Q: The target is a response regulator receiver protein from Methanomicrobiaceae: MALILIVDDSQFQRTTISSILKKSGHEVIPAKGGVEGIELAIEKKPDLIILDLLMPEFDGFEVLKELKRKSVDIPVLIASADIQDTSHDLCMELGAADFINKPINHDKLTTAINRILGSRD

The starting nanobody, numbered sequentially along its chain, is: QVQLQESGGGLVQAGGSLRLSCAASGNISSNSTDGWYRQAPGKEREFVAGIRKTVTAYADSVKGRFTISRDNAKNTVYLQMNSLKPEDTAVYYCAAYDYDVDQYYWGQGTQVTVSS

Here is the predicted structure of the unmutated complex.
């Protein structure tokens, strides 16, 4: 049972991910973009953030940098269609906890969440 | 048809500086993620620095010594390397992913050798 923030500009993606998480017994907070995502991360203090990379106006790379700059100590799982080395390596160096590729399914998502939340100190 | 070409490598004394350039032969859009990697003999390739628009990040081993930048008008990515150490000796590669055309590009590499 965890409180999970989903930051993705796609209603389809937010709905799909939310359904998987709720069936797994998690609570979900949706955010439509990076600015709202940062505000909710600070206000609601979720246990995990699931973050899309390519969003209009304020993308996932900028969210990662801003969360680090603000010392927000919440693990971030990147979920993106882009699996290329430069995007992956930049995200990980910006402090992402893990990176999974879209399309997301139940097994991918639950495996990544369990690894991140199970490894927290 | 985009090709990446590194330049600016060479031999330098420890404590010295080099600036690497990575030039694209065609148009890479500004909607890209660019990076520098390095590989020493017998070792795995490792991430050195990355840039997305104004967002940059660096491997811990180079933080504070290396600076990545991009000149969109010249389609060129730079790596300024200061306070060089023998441990920085490697072949340096640039890479770029262009989100507008969904294409990933690598350079051929440039040798950097830092003598003690």
């Amino acid at each position: 049972m965890a409180l999970i923030l989903i930051v993705d500009d796609s209603q389809f993606q937010r709905t799909t991910i939310s359904s998987i998480l709720k069936k797994s017994g998690h609570e979900v907070i949706p955010a439509k973009g990076g600015v709202e995502g940062i505000e909710l991360a600070i206000e609601k203090k979720p246990d995990l953030i699931i973050l899309d990379l390519l969003m209009p106006e304020f993308d996932g790379f900028e969210v990662l940098k801003e969360l680090k700059r603000k010392s927000v100590d919440i693990p971030v799982l990147i979920a993106s269609a882009d699996i290329q080395d430069t995007s992956h390596d930049l995200c990980m160096e910006l402090g992402a906890a893990d990176f999974i590729n879209k399309p997301i399914n139940h097994d991918k998502l639950t495996t990544a969440i369990n690894r991140i939340l199970g490894s927290r100190d | 048809q985009v090709q990446l070409q590194e330049s600016g490598g060479g031999l330098v004394q420890a404590g010295g500086s080099l600036r690497l350039s990575c030039a694209a032969s065609g148009n890479i859009s500004s909607n890209s993620t660019d990076g520098w990697y390095r590989q020493a003999p017998g070792k795995e390739r490792e991430f050195v620095a990355g840039i997305r628009k104004t967002v940059t990040a660096y491997a811990d081993s180079v933080k504070g010594r290396f600076t990545i930048s991009r000149d969109n008008a010249k389609n060129t990515v730079y790596l300024q390397m200061n306070s060089l150490k023998p441990e920085d000796t490697a072949v340096y590669y640039c890479a770029a992913y262009d989100y507008d055309v969904d294409q990933y590009y690598w350079g051929q590499g440039t040798q950097v050798t830092v003598s003690s």

A: All structures and outcomes here come from comparing computed models, not from measurement.

Q: Does the T33V mutant retain less affinity than the starting design?

A: No, it is predicted to hold more, and becomes the working design. In CDR1, Val33 still rests against target Thr86, though Thr33's backbone hydrogen bond to it disappears. The binder also loses salt bridges to target Asp85 and Asp59, so the contacts don't explain the gain.

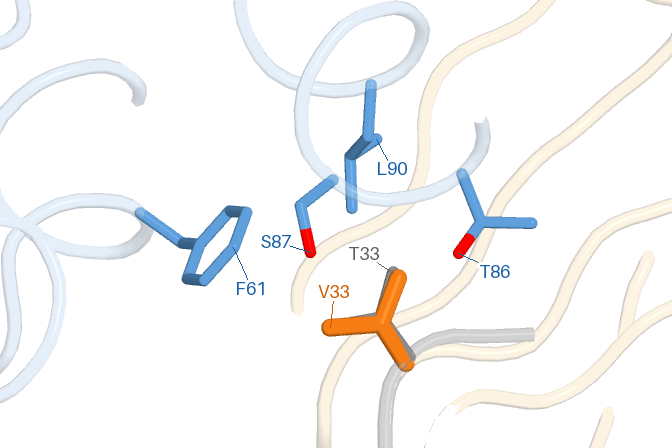
T33V, with the old side chain gray, the new one orange, and target Phe61, Thr86, Ser87 and Leu90 blue. In every panel, a dashed line is a polar contact in that particular model; a bond that most other predictions lack is treated as absent in the text.

Q: Does I51Y weaken or strengthen the grip?

A: It greatly weakens the predicted grip. Ile51 in CDR2 only grazes target Leu90. With tyrosine, the binder shifts and makes a backbone hydrogen bond to target Gln84. The ring may not fit the original arrangement.

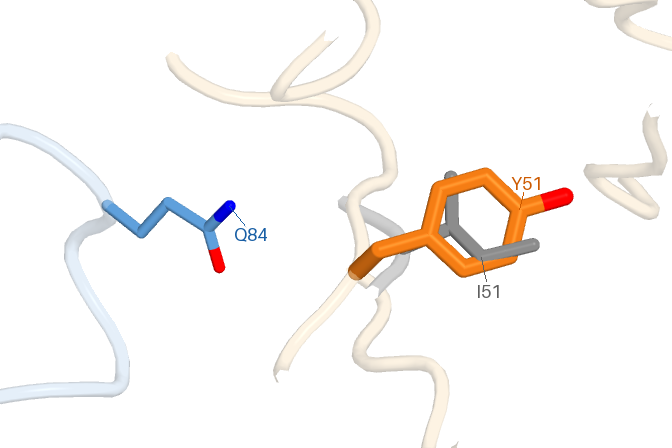
I51Y near target Gln84, with the old binder laid onto the new pose.

Q: Is V55Y a neutral change?

A: No, it is modelled as detrimental. Val55 in CDR2 nestles among target Phe61, Glu62, Lys65 and Leu94. Tyr55 instead meets target Leu90 in a shifted pose, suggesting that this niche suits a compact side chain.

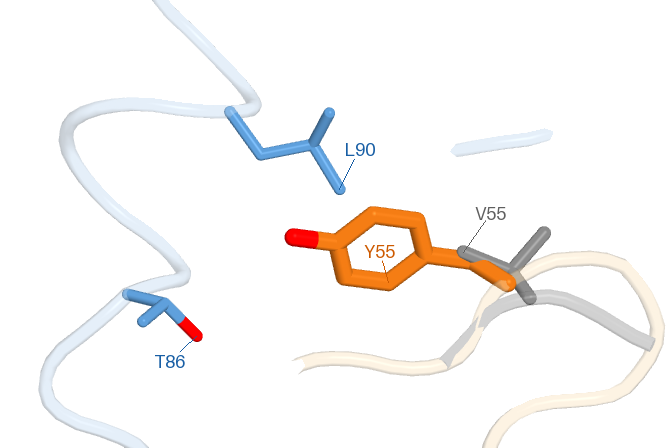
V55Y near target Thr86 and Leu90, with the old binder laid onto the new pose.

Q: Does K53S help or hurt?

A: It hurts badly in the prediction, which finds no reliable placement for the binder. Lys53 in CDR2 only brushes target Asp59, though its positive charge may matter near that acidic residue.

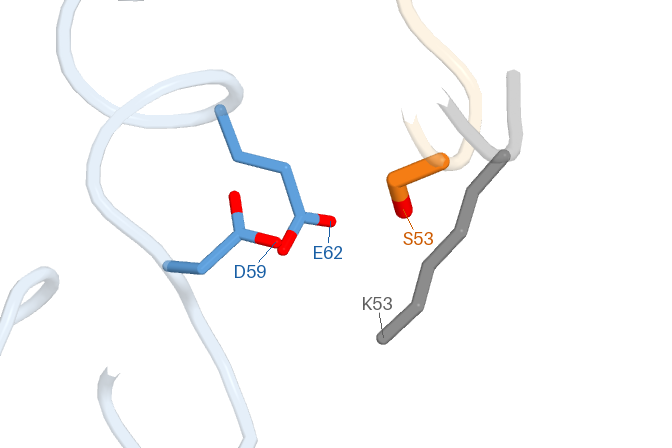
K53S superimposed on the earlier pose, near target Asp59 and Glu62.

Q: Which way does Y99D shift affinity?

A: Predicted affinity drops sharply, and the pose becomes uncertain. Tyr99 in CDR3 lies against target Leu54 and Asp82 and hydrogen-bonds to Asp82 and Ser87. An aspartate there would probably repel Asp82.

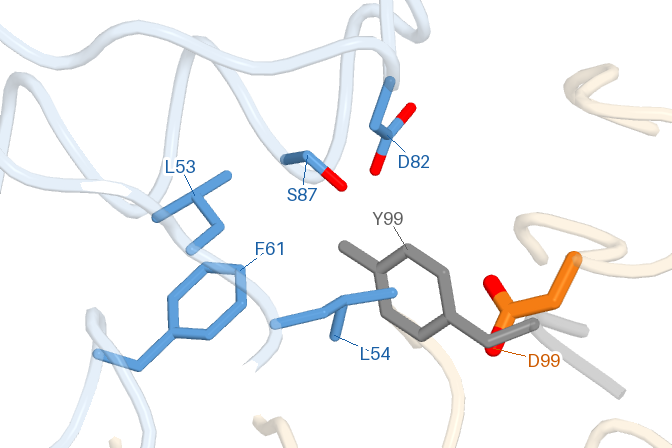
Y99D superimposed on the earlier pose, near target Leu54, Asp82 and Ser87.

Q: Does G35Q favour binding or disfavour it?

A: It strongly disfavours computed binding, leaving no convincing pose. Gly35 in CDR1 just reaches target Thr86, and there may be no room for a long side chain.

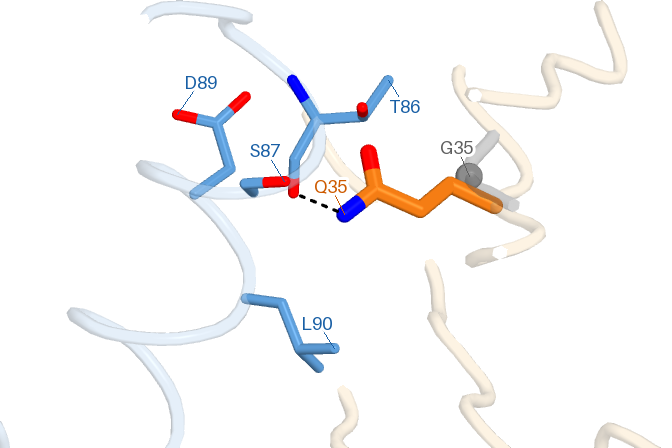
G35Q near target Thr86, Ser87, Asp89 and Leu90.

Q: Does T56Y+A95L retain less affinity than the working design?

A: Yes, it is expected to retain less. Before and after, position 56 in CDR2 skims target Leu90 and Leu94, and position 95 in CDR3 skims target Thr86. The contacts neither explain the loss nor single out either change.

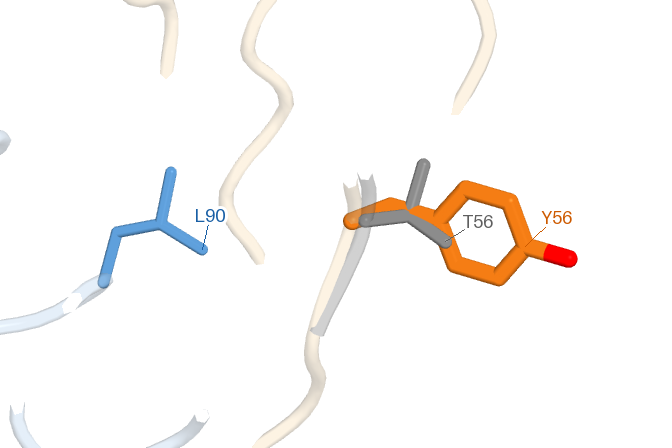
T56Y near target Leu90.

Q: Does Y99T loosen or tighten the grip?

A: Neither, the predicted grip is essentially unchanged. Thr99 keeps contact with target Leu54 but loses the tyrosine's hydrogen bonds, while binder Val33 gains a backbone hydrogen bond to target Thr86. The ring thus seems dispensable, pointing to charge as aspartate's problem. The working design keeps Tyr99.

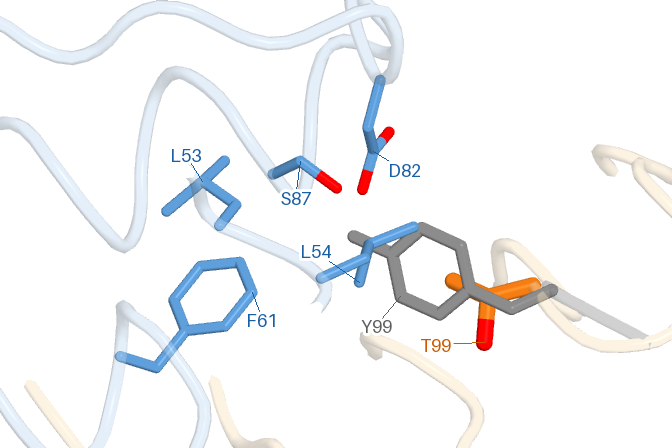
Y99T near target Leu54, Asp82 and Ser87.

Q: Is A59K neutral for binding?

A: No, it is predicted to be detrimental. Ala59 in CDR2 lightly touches target Glu93. Lysine could in principle pair with that acid, but makes no lasting target contact, and the cause of the loss is unclear.

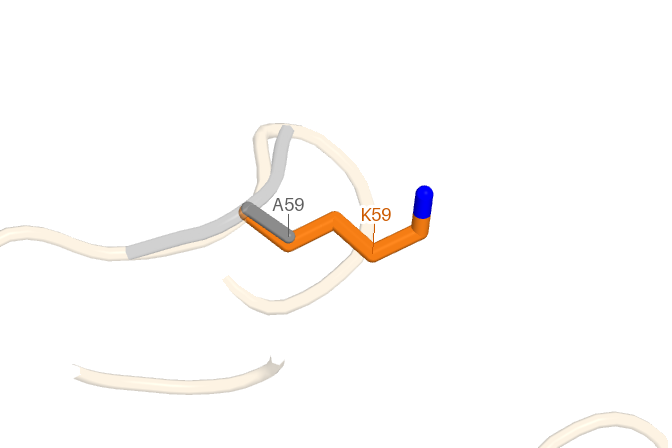
A59K, with the old binder laid onto the new pose and no target residue close enough to draw.

Q: Does Y97D help or hurt?

A: It hurts severely in the model, with no dependable pose. Tyr97 in CDR3 leans on target Asp82 and Gln84. Aspartate removes that broad surface and probably brings like charges together.

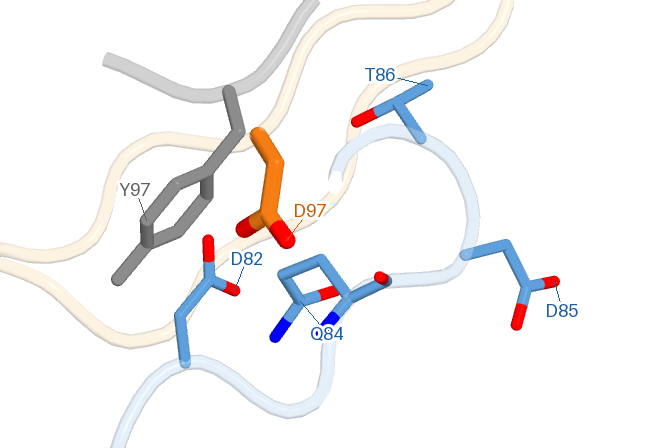
Y97D superimposed on the earlier pose, near target Asp82, Gln84, Asp85 and Thr86.

Q: In which direction does Y58G move affinity?

A: Upward, by prediction, so it joins T33V in the working design. Position 58 in CDR2 hardly reaches target Glu93 either way. Elsewhere, binder Val33 gains a backbone hydrogen bond to target Thr86 and contact with Leu90, and binder Tyr104 meets target Asp85. Glycine may help indirectly by letting the binder settle.

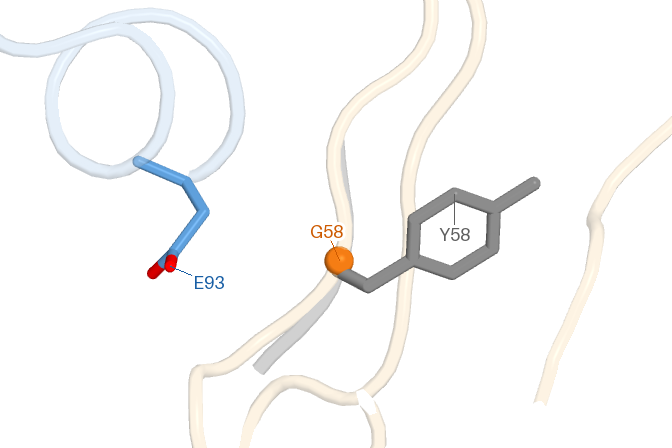
Y58G near target Glu93.

Q: Does V33F+R52H favour binding or disfavour it?

A: It heavily disfavours modelled binding, and no clear pose emerges. Val33 fits against target Phe61, Thr86, Ser87 and Leu90, while Arg52 in CDR2 forms a salt bridge with target Asp59 and lies against Phe61. Crowding by phenylalanine, loss of the charge pair, or both could be responsible.

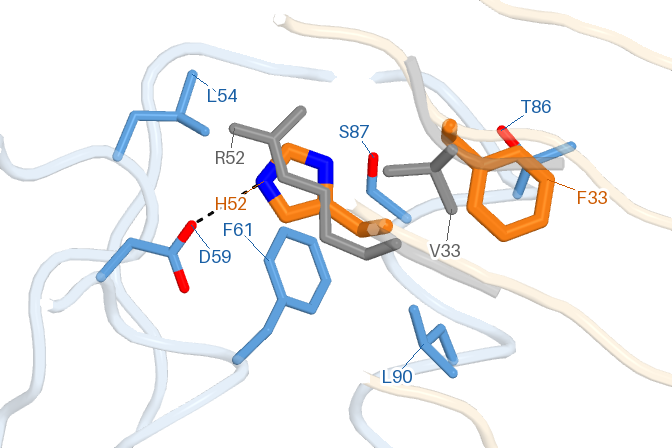
V33F+R52H near target Asp59, Phe61, Thr86 and Leu90.

Q: Does the A57N mutant retain less affinity than the working design?

A: Yes, far less is predicted. Ala57 in CDR2 sits against target Glu93 and Leu94. Asn57 only grazes target Gln84 in a shifted pose, and binder Val33 loses contact with target Phe61 and Leu90. A larger, polar side chain seems to fit poorly.

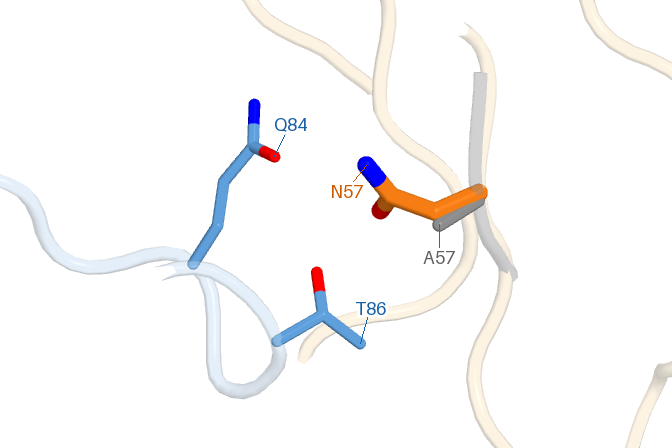
A57N near target Gln84 and Thr86, with the old binder laid onto the new pose.

Q: Does A59P weaken or strengthen the hold?

A: Neither, the computed hold is about the same, and the change isn't kept. Pro59 settles against target Glu93 and framework Phe47 gains contact with target Leu90. Binder Tyr99 stops packing against target Asp82, perhaps offsetting this.

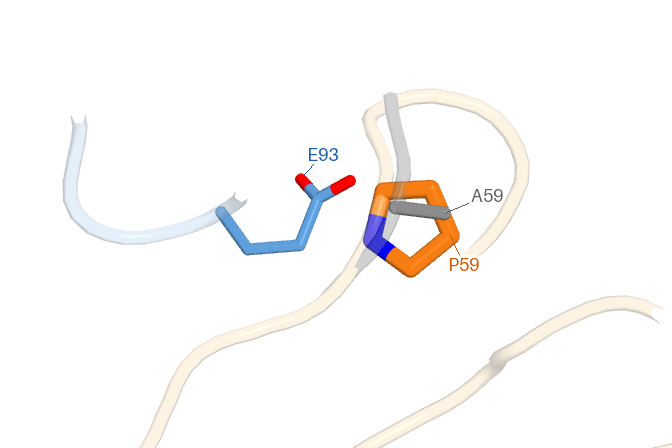
A59P near target Glu93.

Q: Is V55Y neutral now that the working design carries Gly58?

A: No, it is predicted to be very detrimental. The binder adopts a different pose, with Tyr55 against target Phe61 and Leu90 and without valine's contacts to Glu62, Lys65 and Leu94. Again, the ring appears too bulky.

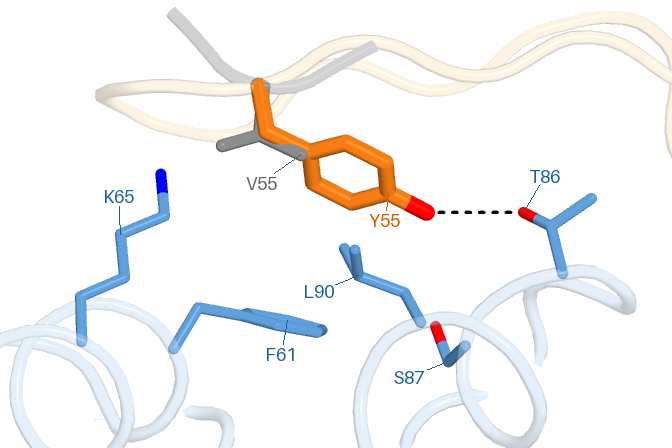
V55Y near target Phe61, Lys65 and Leu90, with the old binder laid onto the new pose.

Q: Does A59V+A95T help or hurt?

A: It helps in the prediction, and both changes are kept. Where the alanines made only glancing contact, Val59 presses against target Glu93 and Thr95 hydrogen-bonds to target Thr86, which leucine's side chain could not do. Binder Tyr37 and Tyr104 also gain hydrogen bonds to Thr86, although binder Val33 loses some contacts. Neither change can be credited alone.

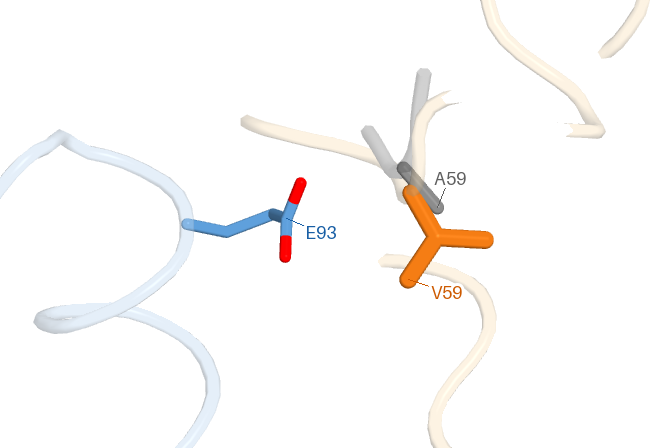
A59V near target Glu93.

Q: Which way does I28L+D102H shift affinity?

A: Predicted affinity rises, and both changes are kept. Position 28 in CDR1 has no stable target contact before or after. In CDR3, Asp102 has none either, but His102 hydrogen-bonds to target Asp82, and binder Tyr97 replaces Tyr99 as another hydrogen-bond partner of that acid. Trading a negative charge for a donor plausibly helps, but the changes aren't tested separately.

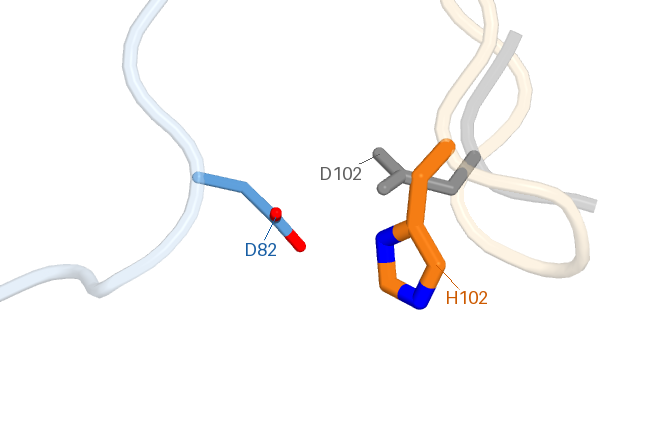
D102H near target Asp82.

Q: Which design is best overall?

A: The one carrying I28L+T33V+Y58G+A59V+A95T+D102H, which has a confidently modelled interface and is predicted to bind far better than the start: QVQLQESGGGLVQAGGSLRLSCAASGNLSSNSVDGWYRQAPGKEREFVAGIRKTVTAGVDSVKGRFTISRDNAKNTVYLQMNSLKPEDTAVYYCTAYDYDVHQYYWGQGTQVTVSS

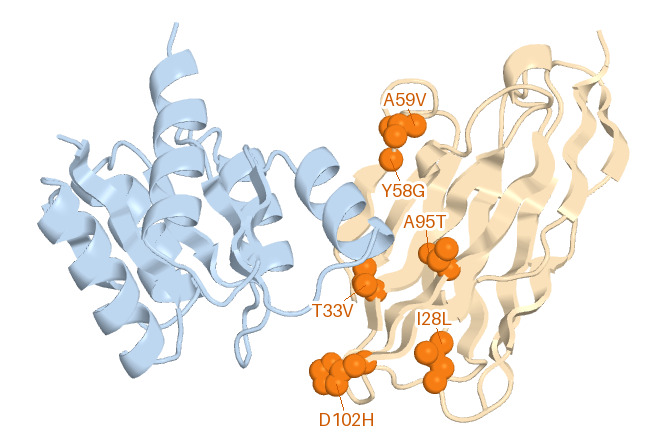
The final complex, with the target pale blue, the binder pale orange and the changed side chains as orange spheres.

Q: What does this target want from a binder?

A: The predictions favour compact nonpolar side chains at binder positions 33, 55 and 57, against the target surface around Phe61, Thr86 and Leu94. Gly58 is favoured too, as is Val59 together with Thr95.

Around these, they favour partners for the target's acidic and polar groups. Binder Arg52 pairs with target Asp59, binder Tyr97 and His102 hydrogen-bond to target Asp82, and binder Tyr37, Thr95 and Tyr104 do so to target Thr86. Framework Phe47 covers target Asp89, Leu90 and Glu93. Binder position 99 accepts tyrosine or threonine against target Leu54, and position 53 prefers lysine to serine.

On the binder, the predictions argue against aspartate at 97 or 99, tyrosine at 51 or 55, glutamine at 35, asparagine at 57, lysine at 59, and the pairs V33F+R52H and T56Y+A95L.